The target is a DUF2505 domain-containing protein from Nevskiaceae.

Target sequence: MKFEDKHTFDKPAATVIKMFSDRVYFERKYKDLGFTDIEVLEHEKTDSKFRIKVRYVAKNDVALPEFAKKFIPAKMVVVQQDAWDLKRMTGRLEVEIRGTPVKVACDMTLKDEGKGSANLLKRTISCPIPLVGSKLEQLTADDIRAKVANDIATTRRILADY

Starting minibinder: SVSRFPVLLNIGAMFYEILKDGFDPEKARKFLEKLKEFKDAVAKEAGEDDPEMQAIARDLEEFYELFKALLEEKESQ

Modelled complex:
Amino acid sequence: MKFEDKHTFDKPAATVIKMFSDRVYFERKYKDLGFTDIEVLEHEKTDSKFRIKVRYVAKNDVALPEFAKKFIPAKMVVVQQDAWDLKRMTGRLEVEIRGTPVKVACDMTLKDEGKGSANLLKRTISCPIPLVGSKLEQLTADDIRAKVANDIATTRRILADY
Amino acid sequence: SVSRFPVLLNIGAMFYEILKDGFDPEKARKFLEKLKEFKDAVAKEAGEDDPEMQAIARDLEEFYELFKALLEEKESQ
Repeated sequence: MKFEDKHTFDKPAATVIKMFSDRVYFERKYKDLGFTDIEVLEHEKTDSKFRIKVRYVAKNDVALPEFAKKFIPAKMVVVQQDAWDLKRMTGRLEVEIRGTPVKVACDMTLKDEGKGSANLLKRTISCPIPLVGSKLEQLTADDIRAKVANDIATTRRILADY
Repeated sequence: SVSRFPVLLNIGAMFYEILKDGFDPEKARKFLEKLKEFKDAVAKEAGEDDPEMQAIARDLEEFYELFKALLEEKESQ
């Protein structure tokens, strides 16, 4: 499943890429989104490239009957990797949920636009489970869409400090 | 509002593990028995004023019927 999105910022791309290539930004963003057990597993930065791999825990907030909770873990362990070519201002993030075959990827292009900038996103969701894979891809997309406004608002709030 | 995603994802992932392990019919039957118990209980708790739980109940029923049909197909040949 594939879909596109566009996130705009009130600062130039040169400022935004400094934030997207700053380890502190990722730690702050995940904490502000309410994730816990945030751990940077890998981190590399040079003049031309940036890569960070972070593990965090997301809480399952579905209200289920008590006997049913044994089927659903209370927490989901997520691993997200972000990588940027700092000269081309192109990047890719990849998200995996431990214990599942769901993969989310997003190709990103950051550019100046007007008095600010825009990040152009091409998302791909893959769930290779027979019979139910396309349903799970749709549910994943719906979850992303439901959370995107808060994600963007959090990012813009942090950007104010750059 | 409450998301269906974590519930259905975890059920799907459990089924995926059965498929990867060579689809042992005994593991598949045990999984289906537990899934049936789970889906019936969710459907019983889903009231008219809980559209999110109703949606979870419908999706669990769909998953159960699909997985049951696959087991029946594999046991027949």

Nothing here comes from a binding experiment: every structure and outcome is a prediction.

## Variant 1: positions 3, 7, 10 and 16

Ser3Lys, Val7Tyr, Asn10Leu and Tyr16Phe together score far below the starting design, which remains the template until a variant beats it. In the template, binder Val7 lies against target Val62 and Ile72, Asn10 against target Pro73, and Tyr16 against target Pro101 and Ile129. A tyrosine may crowd the space that valine fills, but the variant cannot be placed reliably enough to tell.

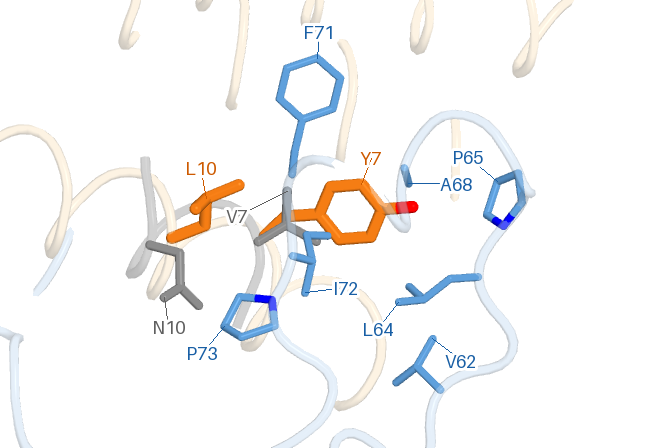
Val7Tyr and Asn10Leu near target Val62, Ile72 and Pro73, with old side chains gray, new ones orange and target residues blue. Only one of the repeated predictions is pictured each time, with dashes for its possible hydrogen bonds; a bond that most other predictions lack is treated as absent in the text.

## Variant 2: positions 10 and 70

With Asn10Leu and Leu70Lys, predicted binding is greatly reduced. Both positions keep their target partners, Pro73 and Leu131 respectively, so the contacts do not explain the drop. Losing a polar amide or putting a charge beside a hydrophobic leucine could each be costly.

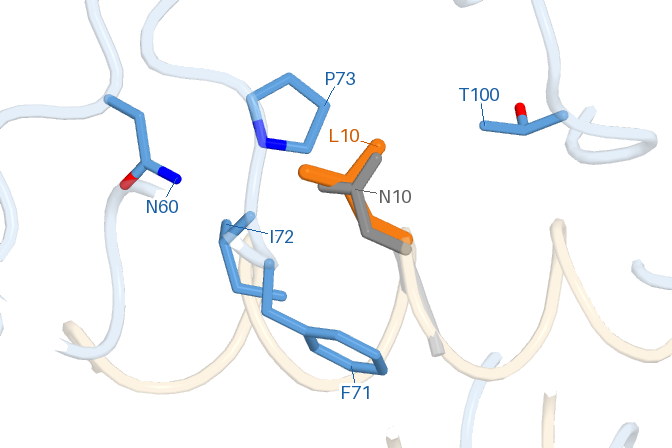
Asn10Leu beside target Phe71, Ile72 and Pro73.

## Variant 3: positions 4 and 13

Arg4Gln with Ala13Gln is strongly disfavored by the calculation. The local chemistry looks helpful: a positive charge near target Lys135 goes away, and binder Gln13 hydrogen-bonds to the backbone of target Gly99. However, binder Pro6 loses target Asn60 and binder Leu19 loses target Pro130, so the longer side chain at 13 may shift how the first helix sits.

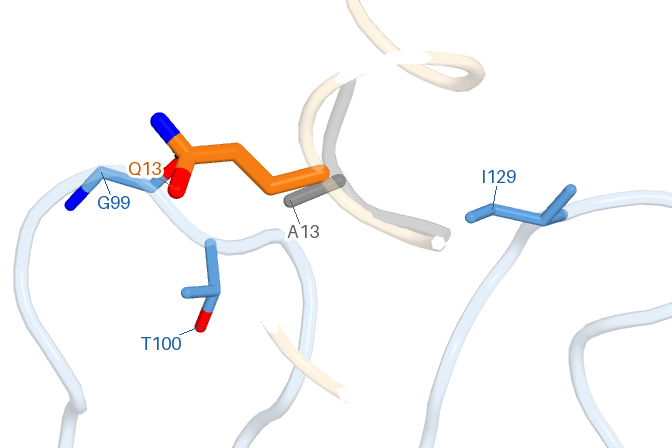
Ala13Gln with target Gly99, Thr100 and Ile129.

## Variant 4: positions 9 and 12

Leu9Met and Gly12Phe, both in the first helix, leave predicted binding essentially unchanged. The methionine keeps the leucine's partners and adds target Met76 and Leu136. Where glycine hardly reached the target, the new ring meets its Thr100, Pro101, Cys127, Val132 and Leu136. Binder Ala13, Leu19 and Phe63 lose contacts, which may cancel those gains, and the changes are not kept.

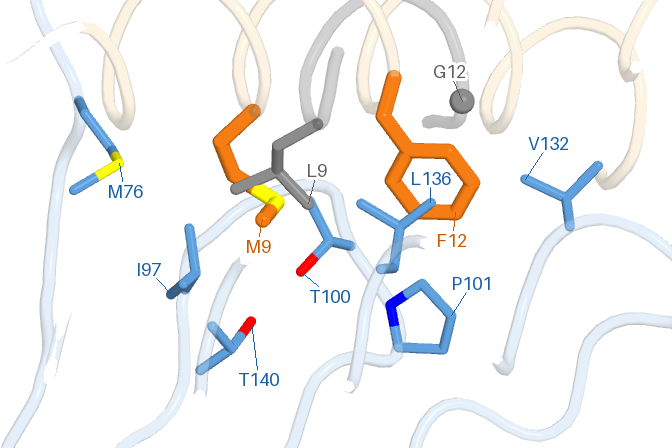
Leu9Met and Gly12Phe among target Met76, Thr100, Pro101 and Leu136.

## Variant 5: positions 8 and 9

After Leu8Trp and Leu9Ser, the modelled interface deteriorates sharply. The tryptophan rests on target Leu139, as leucine did, and finds no new partner. Binder Leu9 sat against target Ile97, Thr100 and Val102, a largely hydrophobic patch that the serine only grazes. A short polar side chain probably leaves that patch underfilled, though the tryptophan's bulk may contribute.

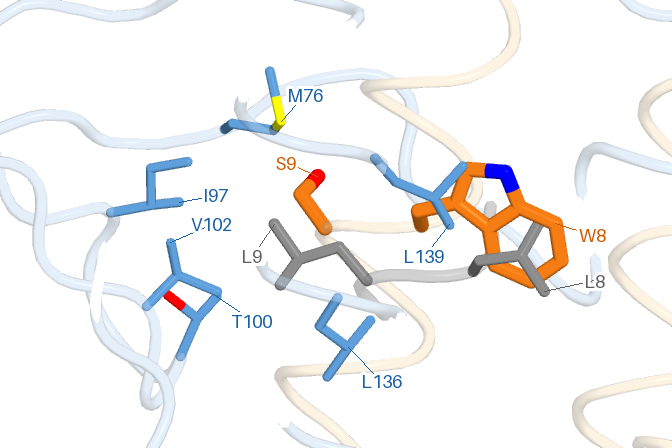
Leu9Ser and Leu8Trp with target Ile97, Thr100, Val102 and Leu139.

## Variant 6: positions 5, 6, 59 and 70

The combination of Phe5Asp, Pro6Asn, Asp59Tyr and Leu70Met scores far below the template. No dependable complex emerges, so only the old contacts offer clues. Binder Phe5 covered target Ile97, Leu139, Thr140 and Asp143, and an aspartate there would replace that packing with a repelling charge. Removing binder Asp59 also gives up its salt bridge to target Lys135.

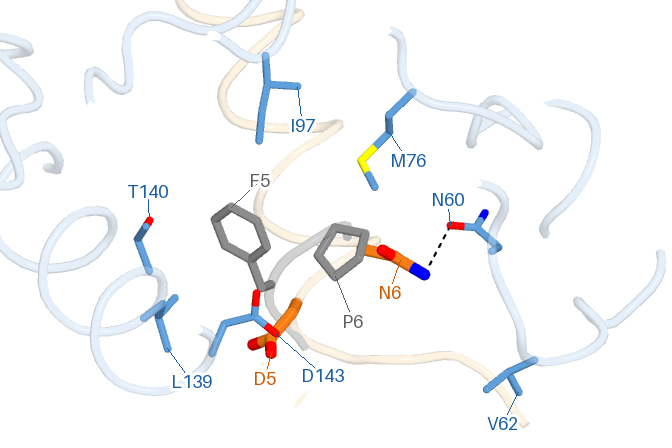
Phe5Asp and Pro6Asn near target Met76, Ile97, Leu139 and Asp143.

## Variant 7: positions 5, 15, 34 and 62

Phe5Arg, Phe15Tyr, Lys34Phe and Glu62Leu reduce predicted binding by a wide margin. Binder Arg5 forms a salt bridge with target Asp143, Tyr15 hydrogen-bonds to the backbone of target Pro130, and Phe34 meets target Phe71. Against that, position 5 lets go of target Ile97 and Leu139, and binder Phe38 loses target Phe71. The new interactions may not repay the lost hydrophobic packing.

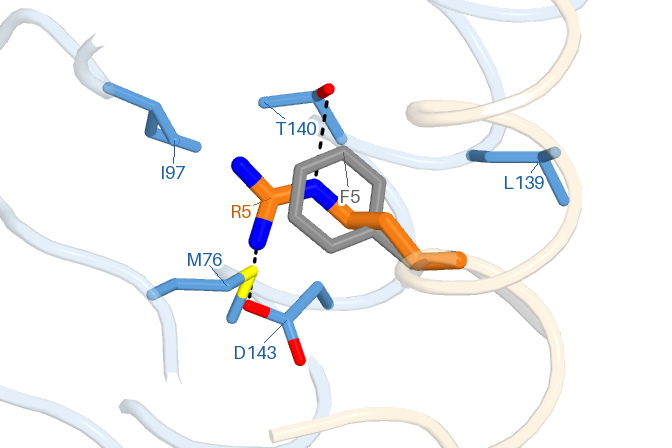
Phe5Arg facing target Ile97, Leu139, Thr140 and Asp143.

## Variant 8: positions 2 and 38

Val2Leu plus Phe38Leu is disfavored by the calculation. Binder Leu2, in the N-terminal loop, reaches target Leu64. In the second helix, binder Leu38 holds on to target Ala68 and Phe71 but exchanges target Ile72 for target Phe67. The packing is mostly rearranged, and the contacts do not show which change is responsible.

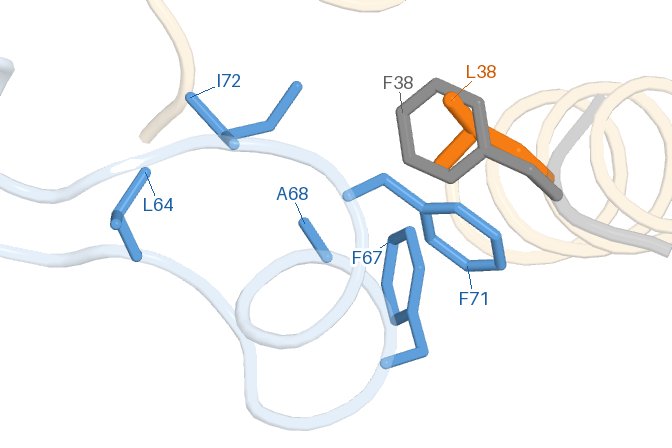
Phe38Leu against target Phe67, Ala68, Phe71 and Ile72.

## Variant 9: positions 4, 16, 41 and 53

With Arg4Lys, Tyr16Pro, Ala41Phe and Met53Asn, the modelled interface deteriorates. Binder Phe41 adds target Pro65, but position 16 gives up target Pro101 and position 53 gives up target Leu64. Proline also lacks the backbone NH used in helical hydrogen bonding, so it may distort the first helix.

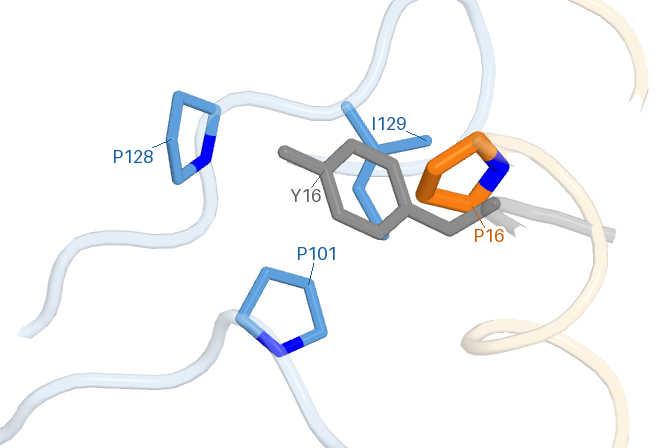
Tyr16Pro beside target Pro101, Pro128 and Ile129.

## Variant 10: positions 5 and 70

Phe5Met with Leu70Gln improves predicted binding and becomes the new template. Binder Met5 no longer reaches target Ile97 but keeps target Leu139, Thr140 and Asp143, while binder Gln70 stays on target Leu131. Elsewhere, binder Ser3 gains a hydrogen bond to target Asp143, Leu9 trades target Ile97 for Leu136, and Tyr16 adds target Pro130. A flexible, still hydrophobic methionine may let the helix settle better, although neither change is tested alone.

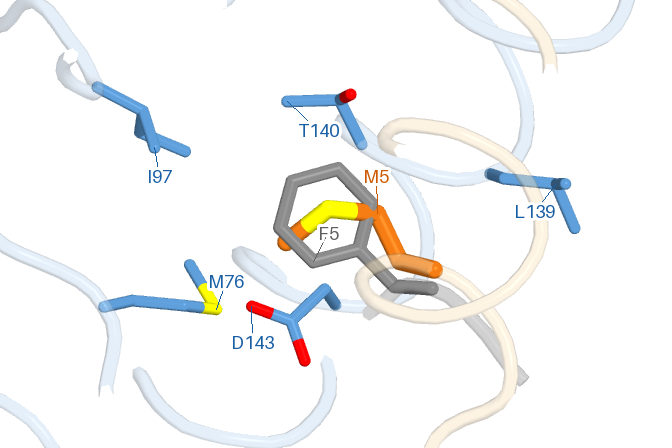
Phe5Met with target Ile97, Leu139, Thr140 and Asp143.

## Variant 11: positions 13 and 62

Ala13Pro and Glu62His put the design far below the new template. The calculation finds no convincing arrangement of the two chains. Binder Ala13 sat against target Thr100, whereas binder Glu62 only brushed target Lys135, so a proline disrupting the main contact helix is the likelier cause.

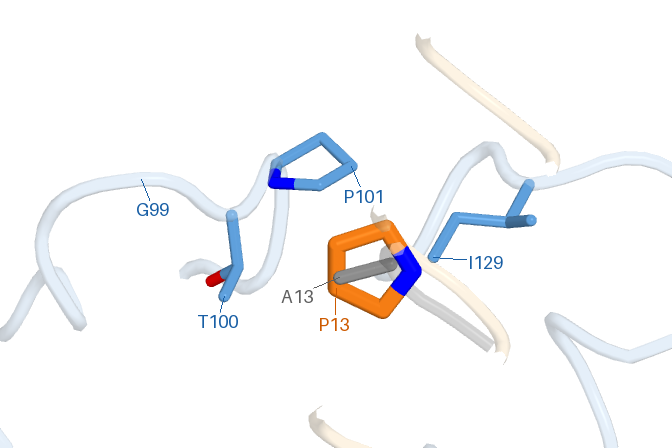
Ala13Pro near target Gly99, Thr100 and Pro101.

## Variant 12: positions 37 and 66

Glu37Gln and Leu66Val score about level with the template, which stays as it is. The glutamine gives up a salt bridge to target Lys70, and the smaller valine still reaches target Leu131. Unless the effects offset each other, neither that bridge nor the longer leucine seems essential.

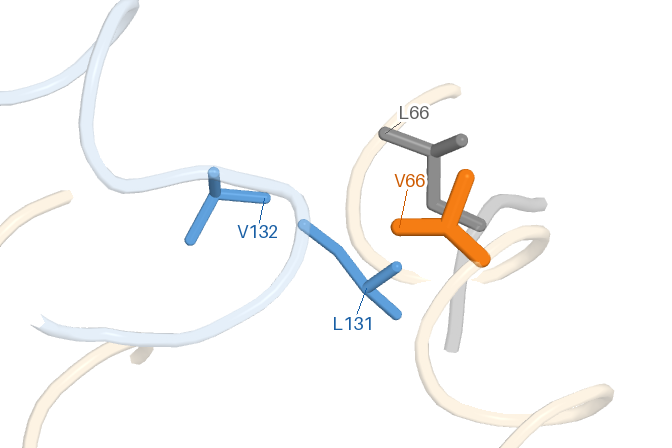
Leu66Val next to target Leu131 and Val132.

## Variant 13: positions 1, 37, 63 and 66

When Ser1Asp and Phe63Leu join Glu37Gln and Leu66Val, predicted binding is sharply reduced. The latter pair was neutral by itself, and binder position 1 has no lasting target contact, so suspicion falls on Phe63Leu. The ring spanned target Val132, Lys135 and Leu136 from the third helix, and the leucine retains only Val132. This surface probably needs a broad hydrophobic side chain.

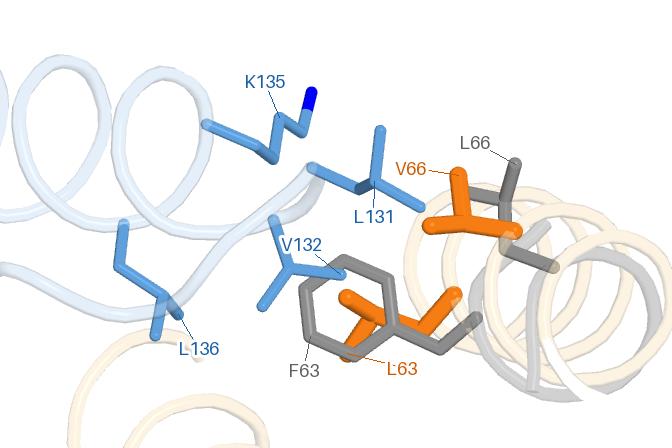
Phe63Leu and Leu66Val with target Leu131, Val132, Lys135 and Leu136.

## Variant 14: positions 41 and 45

Ala41Tyr and Glu45Val make no appreciable difference to predicted binding and are not carried forward. Binder Tyr41 keeps target Phe67 and picks up target Pro65, which position 45 releases. Other contacts also appear to balance: binder Leu35 gains target Phe71, for example, while binder Ser3 loses its hydrogen bond to target Asp143.

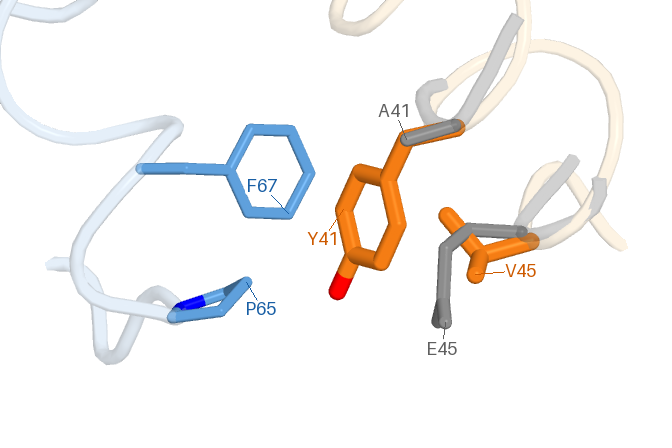
Ala41Tyr and Glu45Val beside target Pro65 and Phe67.

## Variant 15: positions 9 and 63

Leu9Gln with Phe63Lys is heavily disfavored by the calculation, and its binding position is uncertain. In the template, binder Leu9 contacts target Thr100, Val102 and Leu136, and binder Phe63 shares that same Leu136. Burying an amide and a charge here would probably be costly, and the lysine could also repel target Lys135.

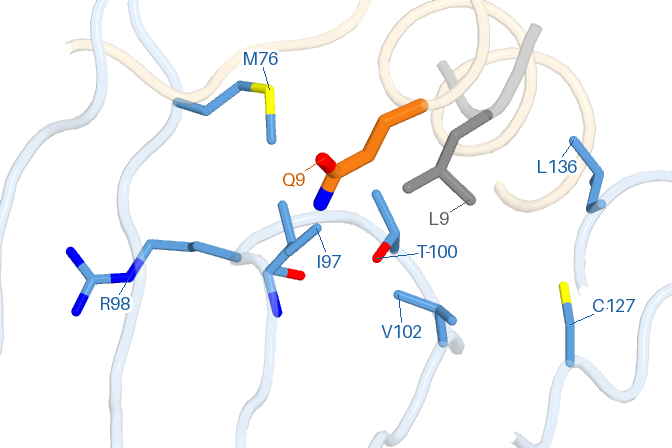
Leu9Gln, laid onto the earlier design's pose, near target Thr100, Val102 and Leu136.

## Variant 16: positions 10, 11, 34 and 38

With Asn10Tyr, Ile11Val, Lys34Ala and Phe38Leu, the modelled interface improves, and all four changes enter the template. Binder Asn10 touched only target Pro73, whereas the tyrosine extends to target Met76 and Thr100 as well. The three smaller side chains all stay against target Phe71. The ring's wider coverage is a plausible source of the gain, but it is not isolated. Phe38Leu also appeared in the disfavored variant 8, so a change cannot be judged from one combination.

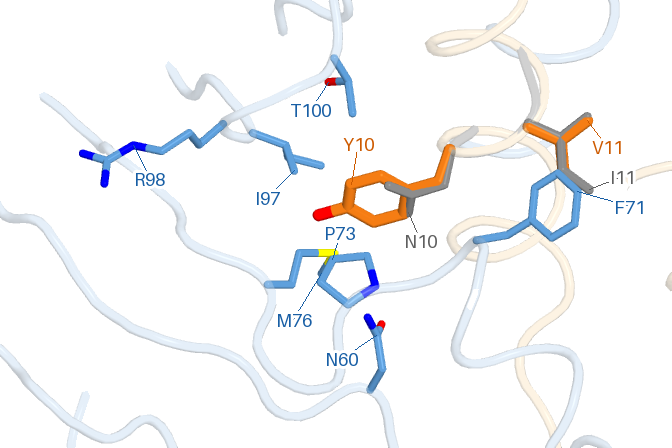
Asn10Tyr and Ile11Val among target Phe71, Pro73, Met76 and Thr100.

## Variant 17: positions 19 and 67

Leu19Met and Phe67His score far below the template. Binder position 19 loses target Pro130, and binder position 67 moves from target Val132 to Leu131. Binder Phe15 also comes away from target Ile129 and Leu131. The hold on this hydrophobic target loop seems to loosen, perhaps because histidine is too polar for it.

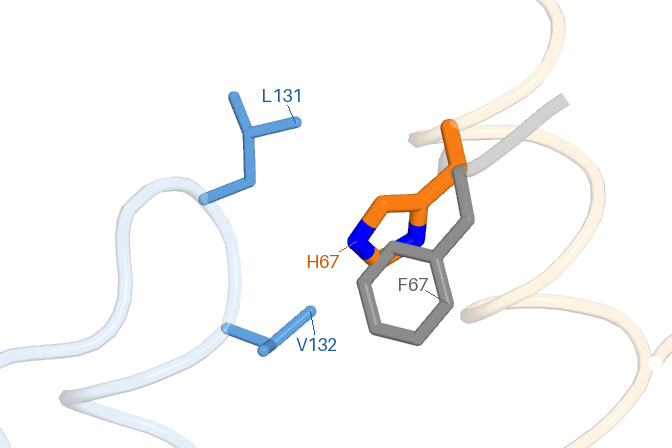
Phe67His in the binder, beside target Leu131 and Val132.

## Variant 18: positions 6 and 14

Pro6Val with Met14Thr is favored by the calculation, and both changes are kept. Binder Val6 lies against target Met76 as the proline did, while binder Thr14 largely withdraws from target Phe71, so the local contacts explain little. Restoring a backbone NH at position 6 may adjust the helix. Elsewhere, binder Tyr10 gains target Ile72 and Glu37 forms a salt bridge with target Lys70, although binder Arg4 again sits near the like charge of target Lys135.

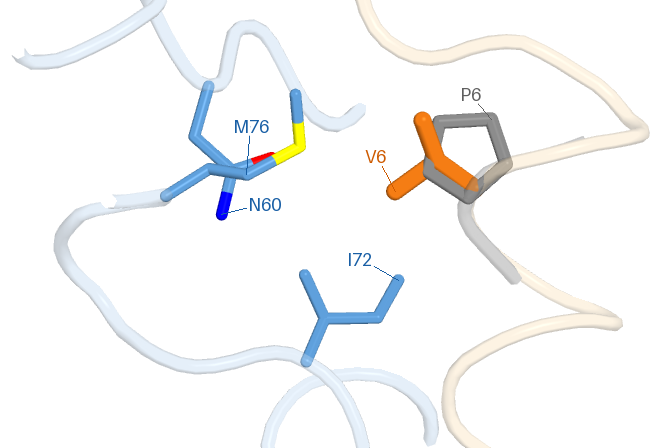
Pro6Val with target Asn60, Ile72 and Met76.

## What the predictions favor

Variant 18 is the best design overall, with predicted binding far above that of the start. It carries Phe5Met, Pro6Val, Asn10Tyr, Ile11Val, Met14Thr, Lys34Ala, Phe38Leu and Leu70Gln.

Final sequence: SVSRMVVLLYVGATFYEILKDGFDPEKARKFLEALKELKDAVAKEAGEDDPEMQAIARDLEEFYELFKAQLEEKESQ

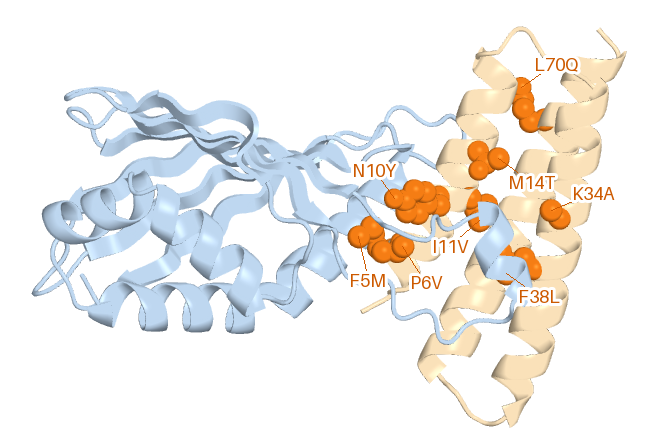
The whole final complex, with the target pale blue, the binder pale orange and side chains that differ from the start as orange spheres.

The predictions favor a mostly hydrophobic interface led by the binder's first helix. That means a flexible nonpolar residue at position 5 against target Leu139 and Thr140, leucine or methionine at 9 against target Val102 and Leu136, tyrosine at 10 across target Pro73, Met76 and Thr100, and a small alanine at 13. Because changes always came in groups, these individual preferences are inferences.

The target stretch from Pro128 to Leu136 is best covered by large hydrophobic and aromatic side chains, here binder Phe15, Tyr16, Leu19, Phe63 and Phe67. Around target Phe71, smaller nonpolar residues at binder positions 11, 34 and 38 are enough. Binder Glu37 pairs with target Lys70, a bridge that appears dispensable, and binder Asp59 and Glu62 pair with target Lys135.

The calculations disfavor variants with a charge at binder position 5, polar residues at 9 or 67, leucine or lysine at 63, or proline at 13 or 16. Extra bulk at 12 or 41 brings no net predicted gain in the combinations tried, and new hydrogen bonds or salt bridges do not appear to make up for lost hydrophobic packing.